The binder, a 113-residue nanobody, covers a surface of a response regulator transcription factor from an Actinomycetes bacterium. This surface combines a helix near the N-terminus, the loop and helix near the C-terminus, and neighbouring loops.

Target sequence: MADLTPVNVLIAEDHPLFAESVEALLSSEKKIRVIGRAENGEEAARLASDLRPDVVLMDISMPVLDGFEAARQIREALPDTCILFLTGSNSPADLEQADAAGASGYVTKDRIATELVDAIFDAASC

Starting nanobody: DVQLVESGGGLVQPGGSLRLSCAASESAFKGYSMAWYRQGPGEQRELVAVILDIGIANYADSVKGRFTISRDNAKNMVYLLMSNLRPEDTAVYYCNRLEREPWGQGTQVTVSS

The predicted pose of the binder on its target:
């Protein structure tokens, strides 16, 4: 069984209350390990290089460096690291930018309790 | 389309209480996590409380112990019970599905000395 190798997740989210809610949700999942949290896009790229997560949960709307650009930088530097965007919007423009940034998918923030765990496992197969 | 309507704001003295309500259609509510935000004069909108659709609730440090977020799935309602209100709680309060456009008009809470 593959449950001896959890998916290592970096959370990139500038709202600490939401980031804590995501961590609380994921803490009950044995096959997922949250290995770090970043509060902006520059920190996300830096921590991804240091920690080499399997999946980065990337908020699109972060200060300093937006999530699309952070994802591009991570994908260029770490081709084995998969990107899963967190968004408040499901607009076609955001979807196109997510694809252009090399994302493995996205989840709207209001659906995390229902969709996030499965989306992480799907993204980890990138 | 998503339609969330905030109500229950008002003028209250320090130490007082208010209960805010957020009314949603079933399609805007069922299966979704919900949050309350607030925006004070000249300030950016800030996240105050989150309730996931599975019932996990979290609060900003500034309101922890004083505010309680809850949901009534039968009525498609989210509530924010605010106790021991302080002048710094004065703001327009918004109910939202975690930064999903569009935002409602909000409900004004004023805590006057």
């Amino acid at each position: 069984m593959a449950d001896l190798t959890p998916v290592n997740v970096l959370i990139a989210e500038d709202h600490p209350l939401f980031a804590e809610s995501v961590e609380a949700l994921l803490s009950s999942e044995k096959k997922i390990r949250v290995i770090g949290r970043a509060e902006n896009g520059e920190e996300a790229a830096r921590l991804a290089s240091d920690l080499r997560p399997d999946v980065v949960l990337m908020d699109i709307s972060m200060p300093v460096l937006d999530g699309f650009e952070a994802a591009r930088q991570i994908r260029e530097a770490l081709p084995d690291t998969c990107i899963l965007f967190l968004t408040g919007s499901n607009s076609p423009a955001d979807l196109e930018q997510a694809d252009a940034a090399g994302a493995s998918g996205y989840v709207t923030k209001d659906r995390i309790a229902t969709e996030l765990v499965d989306a992480i496992f799907d993204a980890a197969s990138c | 389309d998503v339609q969330l309507v905030e109500s229950g704001g008002g003028l209250v003295q320090p130490g007082g209480s208010l209960r805010l309500s957020c009314a949603a259609s079933e399609s805007a509510f069922k299966g979704y996590s919900m949050a309350w935000y607030r925006q004070g004069p000249g300030e950016q909108r800030e996240l105050v409380a989150v309730i996931l659709d599975i019932g996990i609730a979290n609060y900003a440090d500034s309101v922890k112990g004083r505010f309680t977020i809850s949901r009534d799935n039968a009525k498609n309602m989210v509530y924010l019970l605010m106790s021991n209100l302080r002048p710094e709680d004065t703001a327009v309060y918004y109910c939202n599905r975690l930064e999903r456009e569009p935002w409602g008009q909000g409900t004004q809470v004023t805590v006057s000395s």

Numbering is sequential along each chain, with no antibody scheme applied. All structures and binding effects described here are computed, and none has been measured.

Initially, the nanobody's CDR2 reaches target Leu17, Ser21 and Ile112 to Thr114. CDR1 lies against target Asp110 and Arg111, while CDR3 meets Phe18, Lys109 and Asp110. Each round modifies the reference, meaning the best design so far, and is compared with it.

## Round 1: position 58

N58Y greatly reduces predicted binding. Binder Asn58, in CDR2, rests against target Leu17 and hydrogen-bonds to Ser21. With tyrosine, the complex cannot be modelled reliably, possibly because the ring is too large for this spot on the helix.

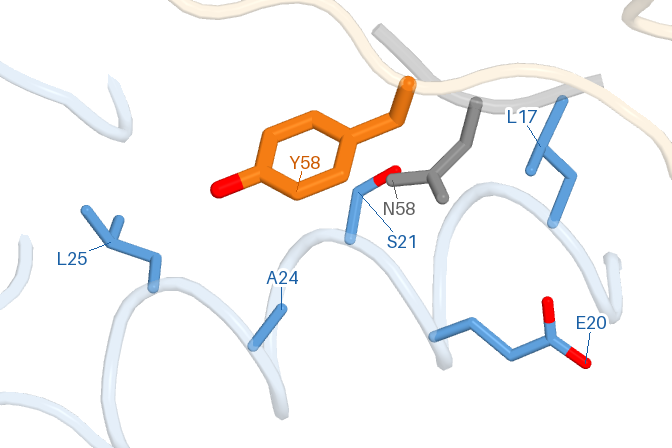
N58Y near target Leu17, Glu20 and Ser21, with the old side chain gray, the new one orange and target residues blue. The close-ups each come from a single predicted structure, whose polar contacts are dashed; only those that persist from model to model count as bonds in the text.

## Round 2: position 97

R97N is predicted to be very damaging. Binder Arg97, in CDR3, lies against target Asp110 and forms a salt bridge with it. Shorter, neutral asparagine cannot form that bridge, but no dependable placement emerges to confirm this as the cause.

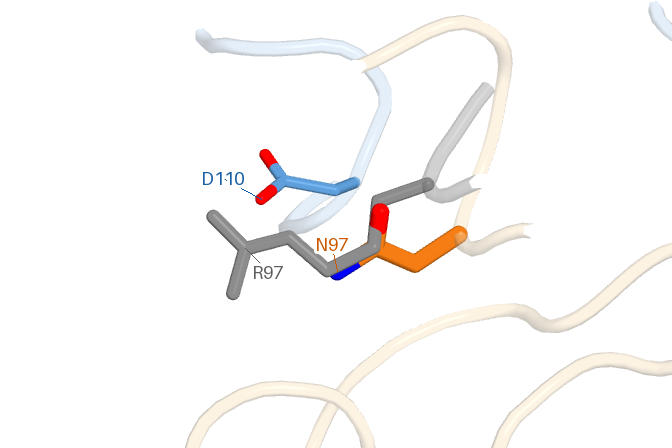
R97N beside target Asp110.

## Round 3: position 98

With L98F, the modelled interface deteriorates. Leu98, in the binder's CDR3, nestles against target Phe18, Lys109 and Asp110. Phenylalanine is also hydrophobic, but its rigid ring may fit poorly there; the variant's position on the target is uncertain.

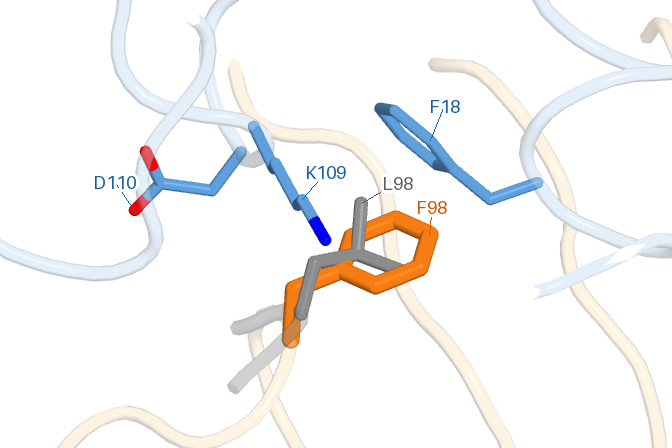
L98F with target Phe18, Lys109 and Asp110.

## Round 4: position 98

Predicted binding is sharply reduced by L98D, and no reliable complex results. Aspartate would replace leucine's nonpolar contact with target Phe18 and put a negative charge near Asp110, both plausible penalties.

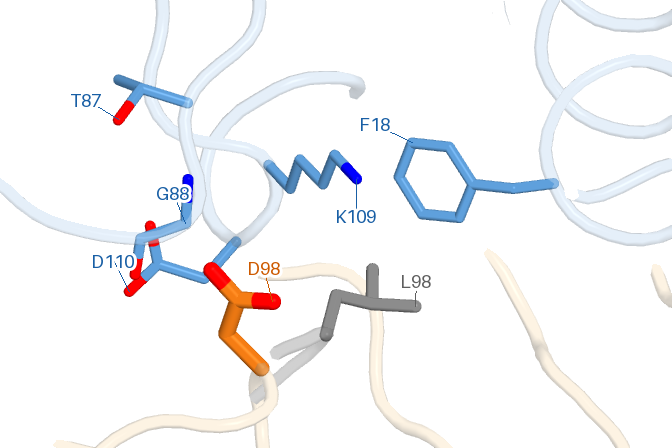
L98D among target residues including Phe18, Lys109 and Asp110.

## Round 5: positions 52, 59 and 97

L52I + Y59H + R97V is predicted to be highly damaging. In the reference, binder Leu52 contacts target Ile112, Tyr59 grazes Leu17, and Arg97 pairs with Asp110. The variant cannot be placed with confidence. Replacing Arg97 is a suspect given round 2, but the three effects cannot be separated.

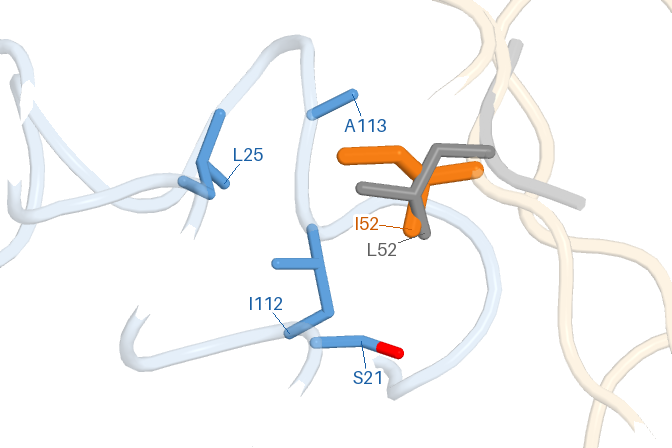
L52I with target Ser21, Leu25, Ile112 and Ala113.

## Round 6: position 59

Y59R improves predicted binding. This CDR2 residue only brushes target Leu17, whether tyrosine or arginine, so its own contacts do not explain the gain. Elsewhere, binder Ile56 now meets target Leu25, a hydrophobic pairing that may reflect a small shift of the loop. The reference now carries Y59R.

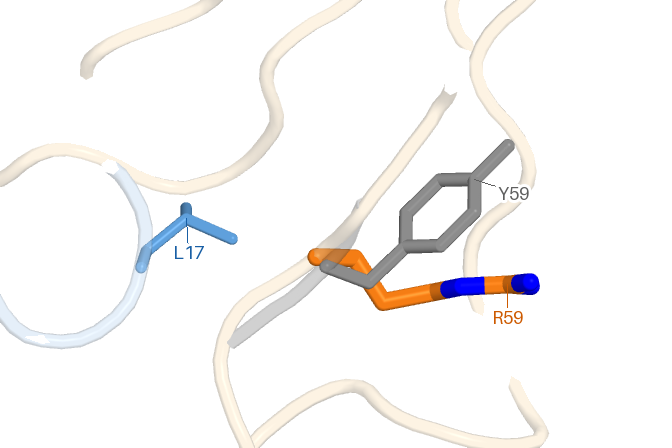
Y59R near target Leu17.

## Round 7: position 98

The modelled interface deteriorates markedly with L98V. Valine keeps leucine's contacts with target Lys109 and Asp110 but no longer reaches Phe18, and binder Arg97 loses its salt bridge to Asp110. With these neighbours, the shorter side chain seems to leave Phe18 poorly covered.

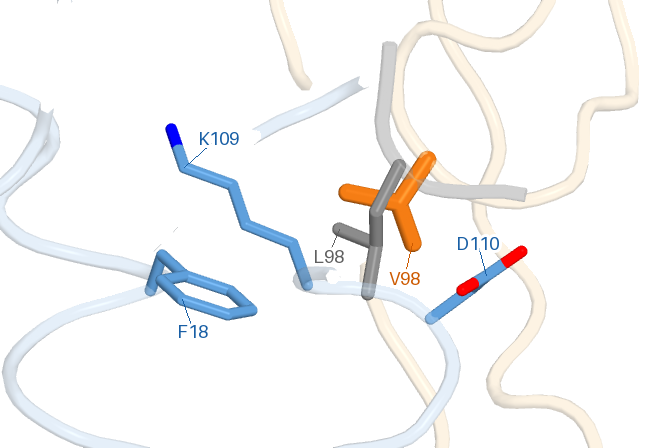
L98V with target Phe18, Lys109 and Asp110.

## Round 8: positions 31, 32 and 99

G31I + Y32F + E99L strongly reduces predicted binding. In the reference, the backbone of binder Gly31 hydrogen-bonds to target Arg111 and Thr114, Tyr32 lies against Asp110 and Arg111, and Glu99 forms a salt bridge with Lys109. The substitutions add bulk at the glycine and remove a hydroxyl and a charge. Without a trustworthy model, none can be singled out.

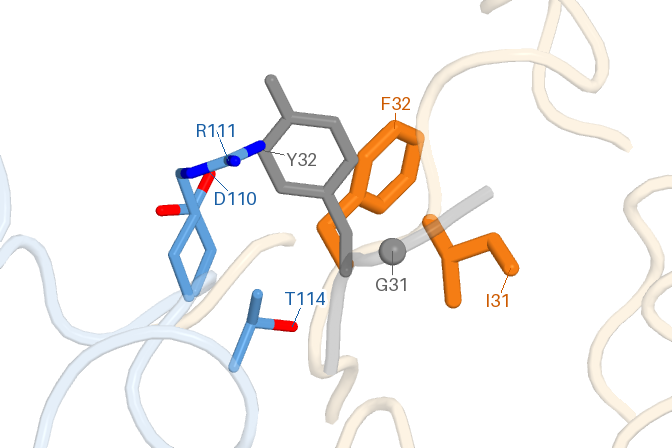
G31I and Y32F with target Asp110, Arg111 and Thr114.

## Round 9: positions 33, 98 and 99

S33A + L98V + E99Y is predicted to be advantageous. Like serine, binder Ala33 contacts target Asp110 and shares a backbone-to-backbone hydrogen bond with it, which needs no side-chain hydroxyl. Val98 touches Phe18 and Asp110 but gives up Lys109. Tyr99 trades the salt bridge to Lys109 for packing against both Lys109 and Phe18.

Elsewhere, binder Asn58 gains contact with target Glu20 and Arg100 with Asp110, while Asp53 loses its hydrogen bond to Thr114 and Arg97 its contacts with Asp110. Valine, predicted to be damaging alone, is evidently accommodated in this combination. All three substitutions join the reference.

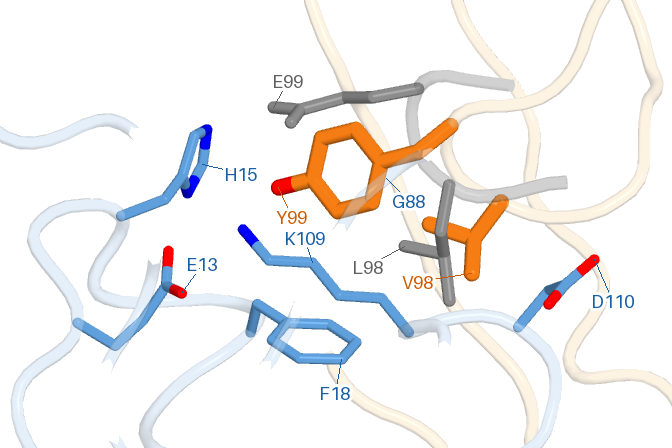
L98V and E99Y among target residues including Phe18, Lys109 and Asp110.

## Round 10: position 99

Y99E causes a large drop in predicted binding. Glutamate restores the salt bridge to target Lys109 and touches Gly88, but loses Phe18. Binder Arg97 regains contact with Asp110, and Asn58 leaves Glu20. This reversion isolates Tyr99: alongside Ala33 and Val98, a ring covering Phe18 and Lys109 appears to be worth more than the charge pair.

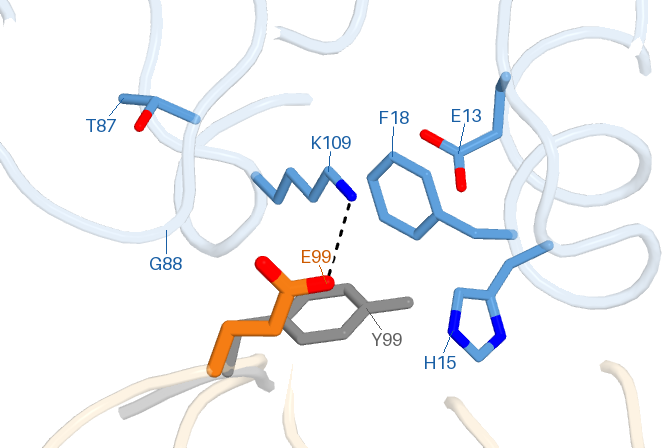
Y99E among target residues including Phe18, Gly88 and Lys109.

## Round 11: position 50

The modelled interface improves with V50L. In CDR2, valine reaches only target Leu17, whereas the longer leucine reaches Phe18 too, probably burying more of this hydrophobic patch. Binder Asp53 recovers its hydrogen bond to Thr114, and Asn58 loses contact with Glu20. V50L is carried into the reference.

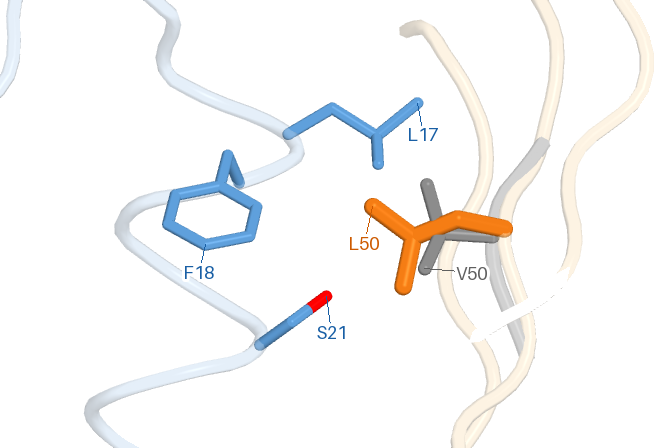
V50L with target Leu17, Phe18 and Ser21.

## Round 12: positions 31, 50 and 100

Predicted binding is much reduced by G31Y + L50T + R100T. Binder Tyr31 keeps the backbone hydrogen bond to target Thr114 but not the one to Arg111. Thr50 retains Leu17 and hydrogen-bonds to Ser21, yet loses Phe18. Thr100 offers Asp110 only a hydrogen bond in place of arginine's packing and salt bridge.

Binder Arg97 bridges to Asp110 again, and Val98 regains a Phe18 contact missing from the reference, but these gains apparently fall short. Any of the three substitutions could be responsible.

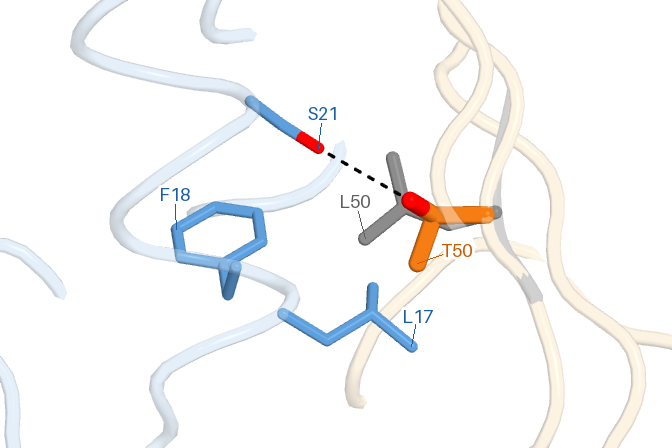
L50T with target Leu17, Phe18 and Ser21.

## Round 13: positions 32, 33 and 98

Y32N + A33N + V98H is predicted to be severely damaging. All three original binder residues lie against target Asp110, with Tyr32 also touching Arg111 and Ala33 making the backbone hydrogen bond. Losing the tyrosine ring or crowding the two smaller sites could disturb this arrangement, but the model is too uncertain to say.

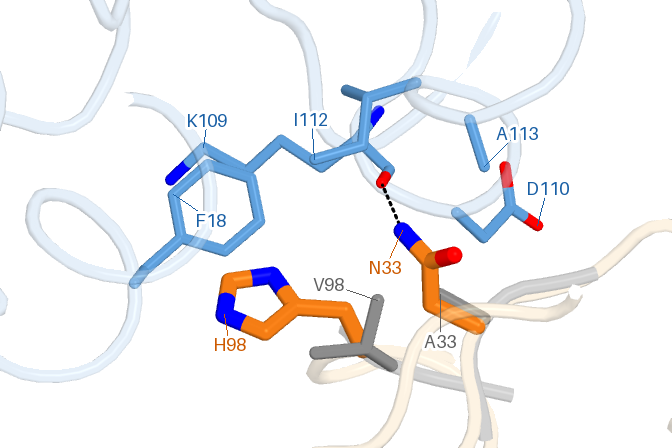
A33N and V98H among target residues including Phe18, Asp110 and Ile112.

## Round 14: position 58

N58S reduces predicted binding. Serine, like asparagine, touches target Leu17 and hydrogen-bonds to Ser21, so the contacts do not account for the loss. Together with round 1, this suggests that asparagine's intermediate size suits the site.

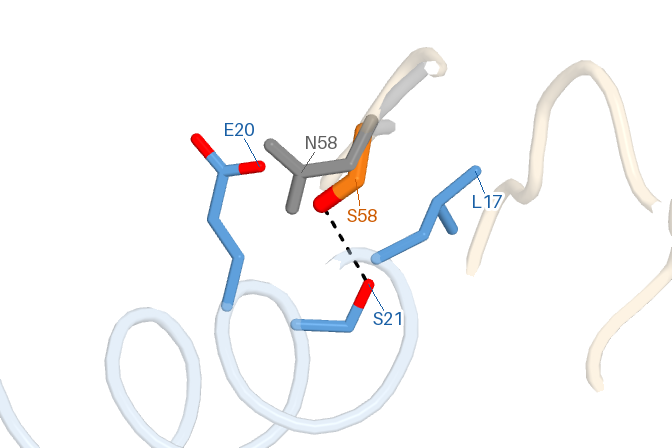
N58S with target Leu17, Glu20 and Ser21.

## Round 15: position 54

I54T is predicted to be tolerated. Isoleucine in CDR2 rests on target Ala113, which threonine only skims, and binder Asp53 loses its hydrogen bond to Thr114. These contacts seem to contribute little. The reference keeps Ile54.

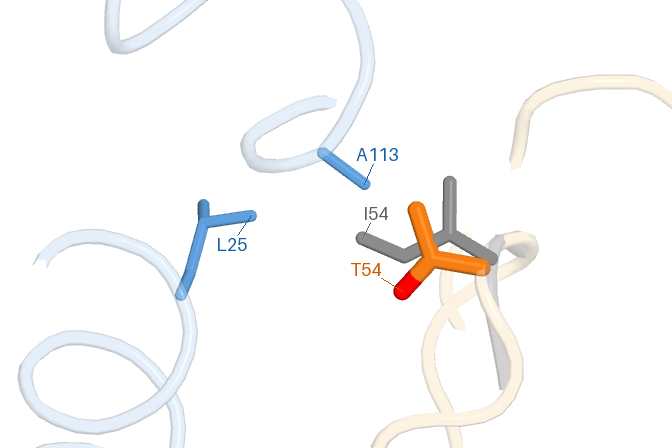
I54T with target Leu25 and Ala113.

## Round 16: position 59

Predicted binding is essentially unchanged by R59K. Both side chains are long and positive, and both make only marginal contact with target Leu17, so arginine's particular head group seems unnecessary. Arg59 stays in the reference.

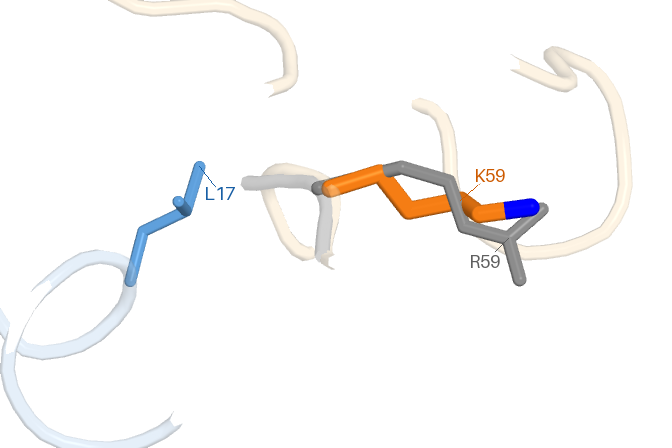
R59K near target Leu17.

## Round 17: position 98

With V98E, the modelled interface deteriorates badly and the binder has no dependable placement. Valine sits against target Asp110, where a carboxylate would probably be repelled, echoing aspartate in round 4.

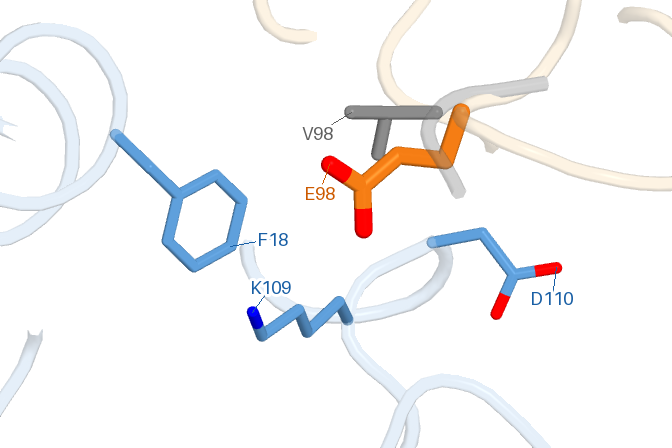
V98E with target Phe18, Lys109 and Asp110.

## Round 18: positions 32, 99 and 100

Y32F + Y99K + R100K greatly reduces predicted binding. In the reference, binder Tyr32 contacts target Asp110 and Arg111, Tyr99 covers Phe18 and Lys109, and Arg100 forms a salt bridge with Asp110. Lysine at 99 would remove the ring and bring a like charge near Lys109. With three changes and no reliable complex, that explanation remains tentative.

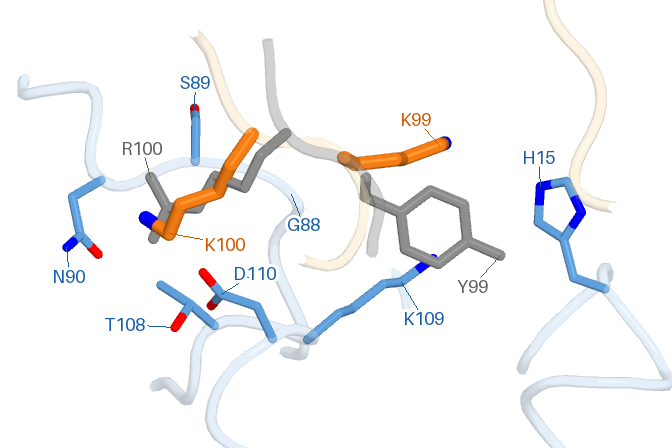
Y99K and R100K among target residues including His15, Lys109 and Asp110.

## The resulting design

The best design overall is the reference from round 11, carrying S33A + V50L + Y59R + L98V + E99Y. Its predicted binding is greatly improved over the start, and its interface is modelled with moderate confidence.

Final nanobody: DVQLVESGGGLVQPGGSLRLSCAASESAFKGYAMAWYRQGPGEQRELVALILDIGIANRADSVKGRFTISRDNAKNMVYLLMSNLRPEDTAVYYCNRVYREPWGQGTQVTVSS

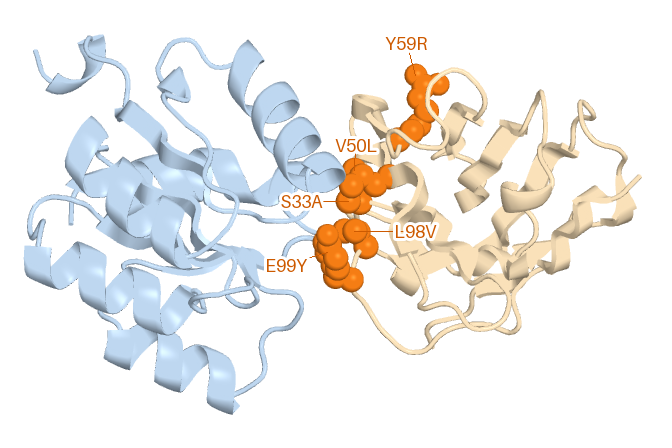
The whole final complex, with the target pale blue, the binder pale orange and side chains that differ from the start as orange spheres.

## What the target wants

The predictions favor hydrophobic cover over target Leu17 and Phe18, provided by leucine at binder position 50 and tyrosine at 99, which also lies against Lys109. Binder Leu47 adds contacts with His15 and Leu17, while Leu52 and Ile56 cover the nonpolar surface around Ala24, Leu25, Ile112 and Ala113. Asparagine is the preferred residue of those tried at 58, where it hydrogen-bonds to Ser21.

Target Asp110 is the polar centre of the site. It takes a backbone hydrogen bond from binder Ala33, a salt bridge from Arg100, and packing from Tyr32 and Val98, while Gly31 bonds to Arg111 and Thr114. Positions 31 to 33 and 100 were changed only in combinations, so their individual requirements are less certain. Position 98 favors an aliphatic side chain matched to its neighbour: leucine with Glu99, or valine with Tyr99. Arg97 is best retained, since neither variant replacing it fared well, although its salt bridge is absent from the final model.

The predictions disfavor acidic or aromatic residues at 98, tyrosine or serine at 58, and giving up the Tyr99 ring for a salt bridge. There is more freedom at the edges, where 54 accepts isoleucine or threonine and 59 accepts arginine or lysine.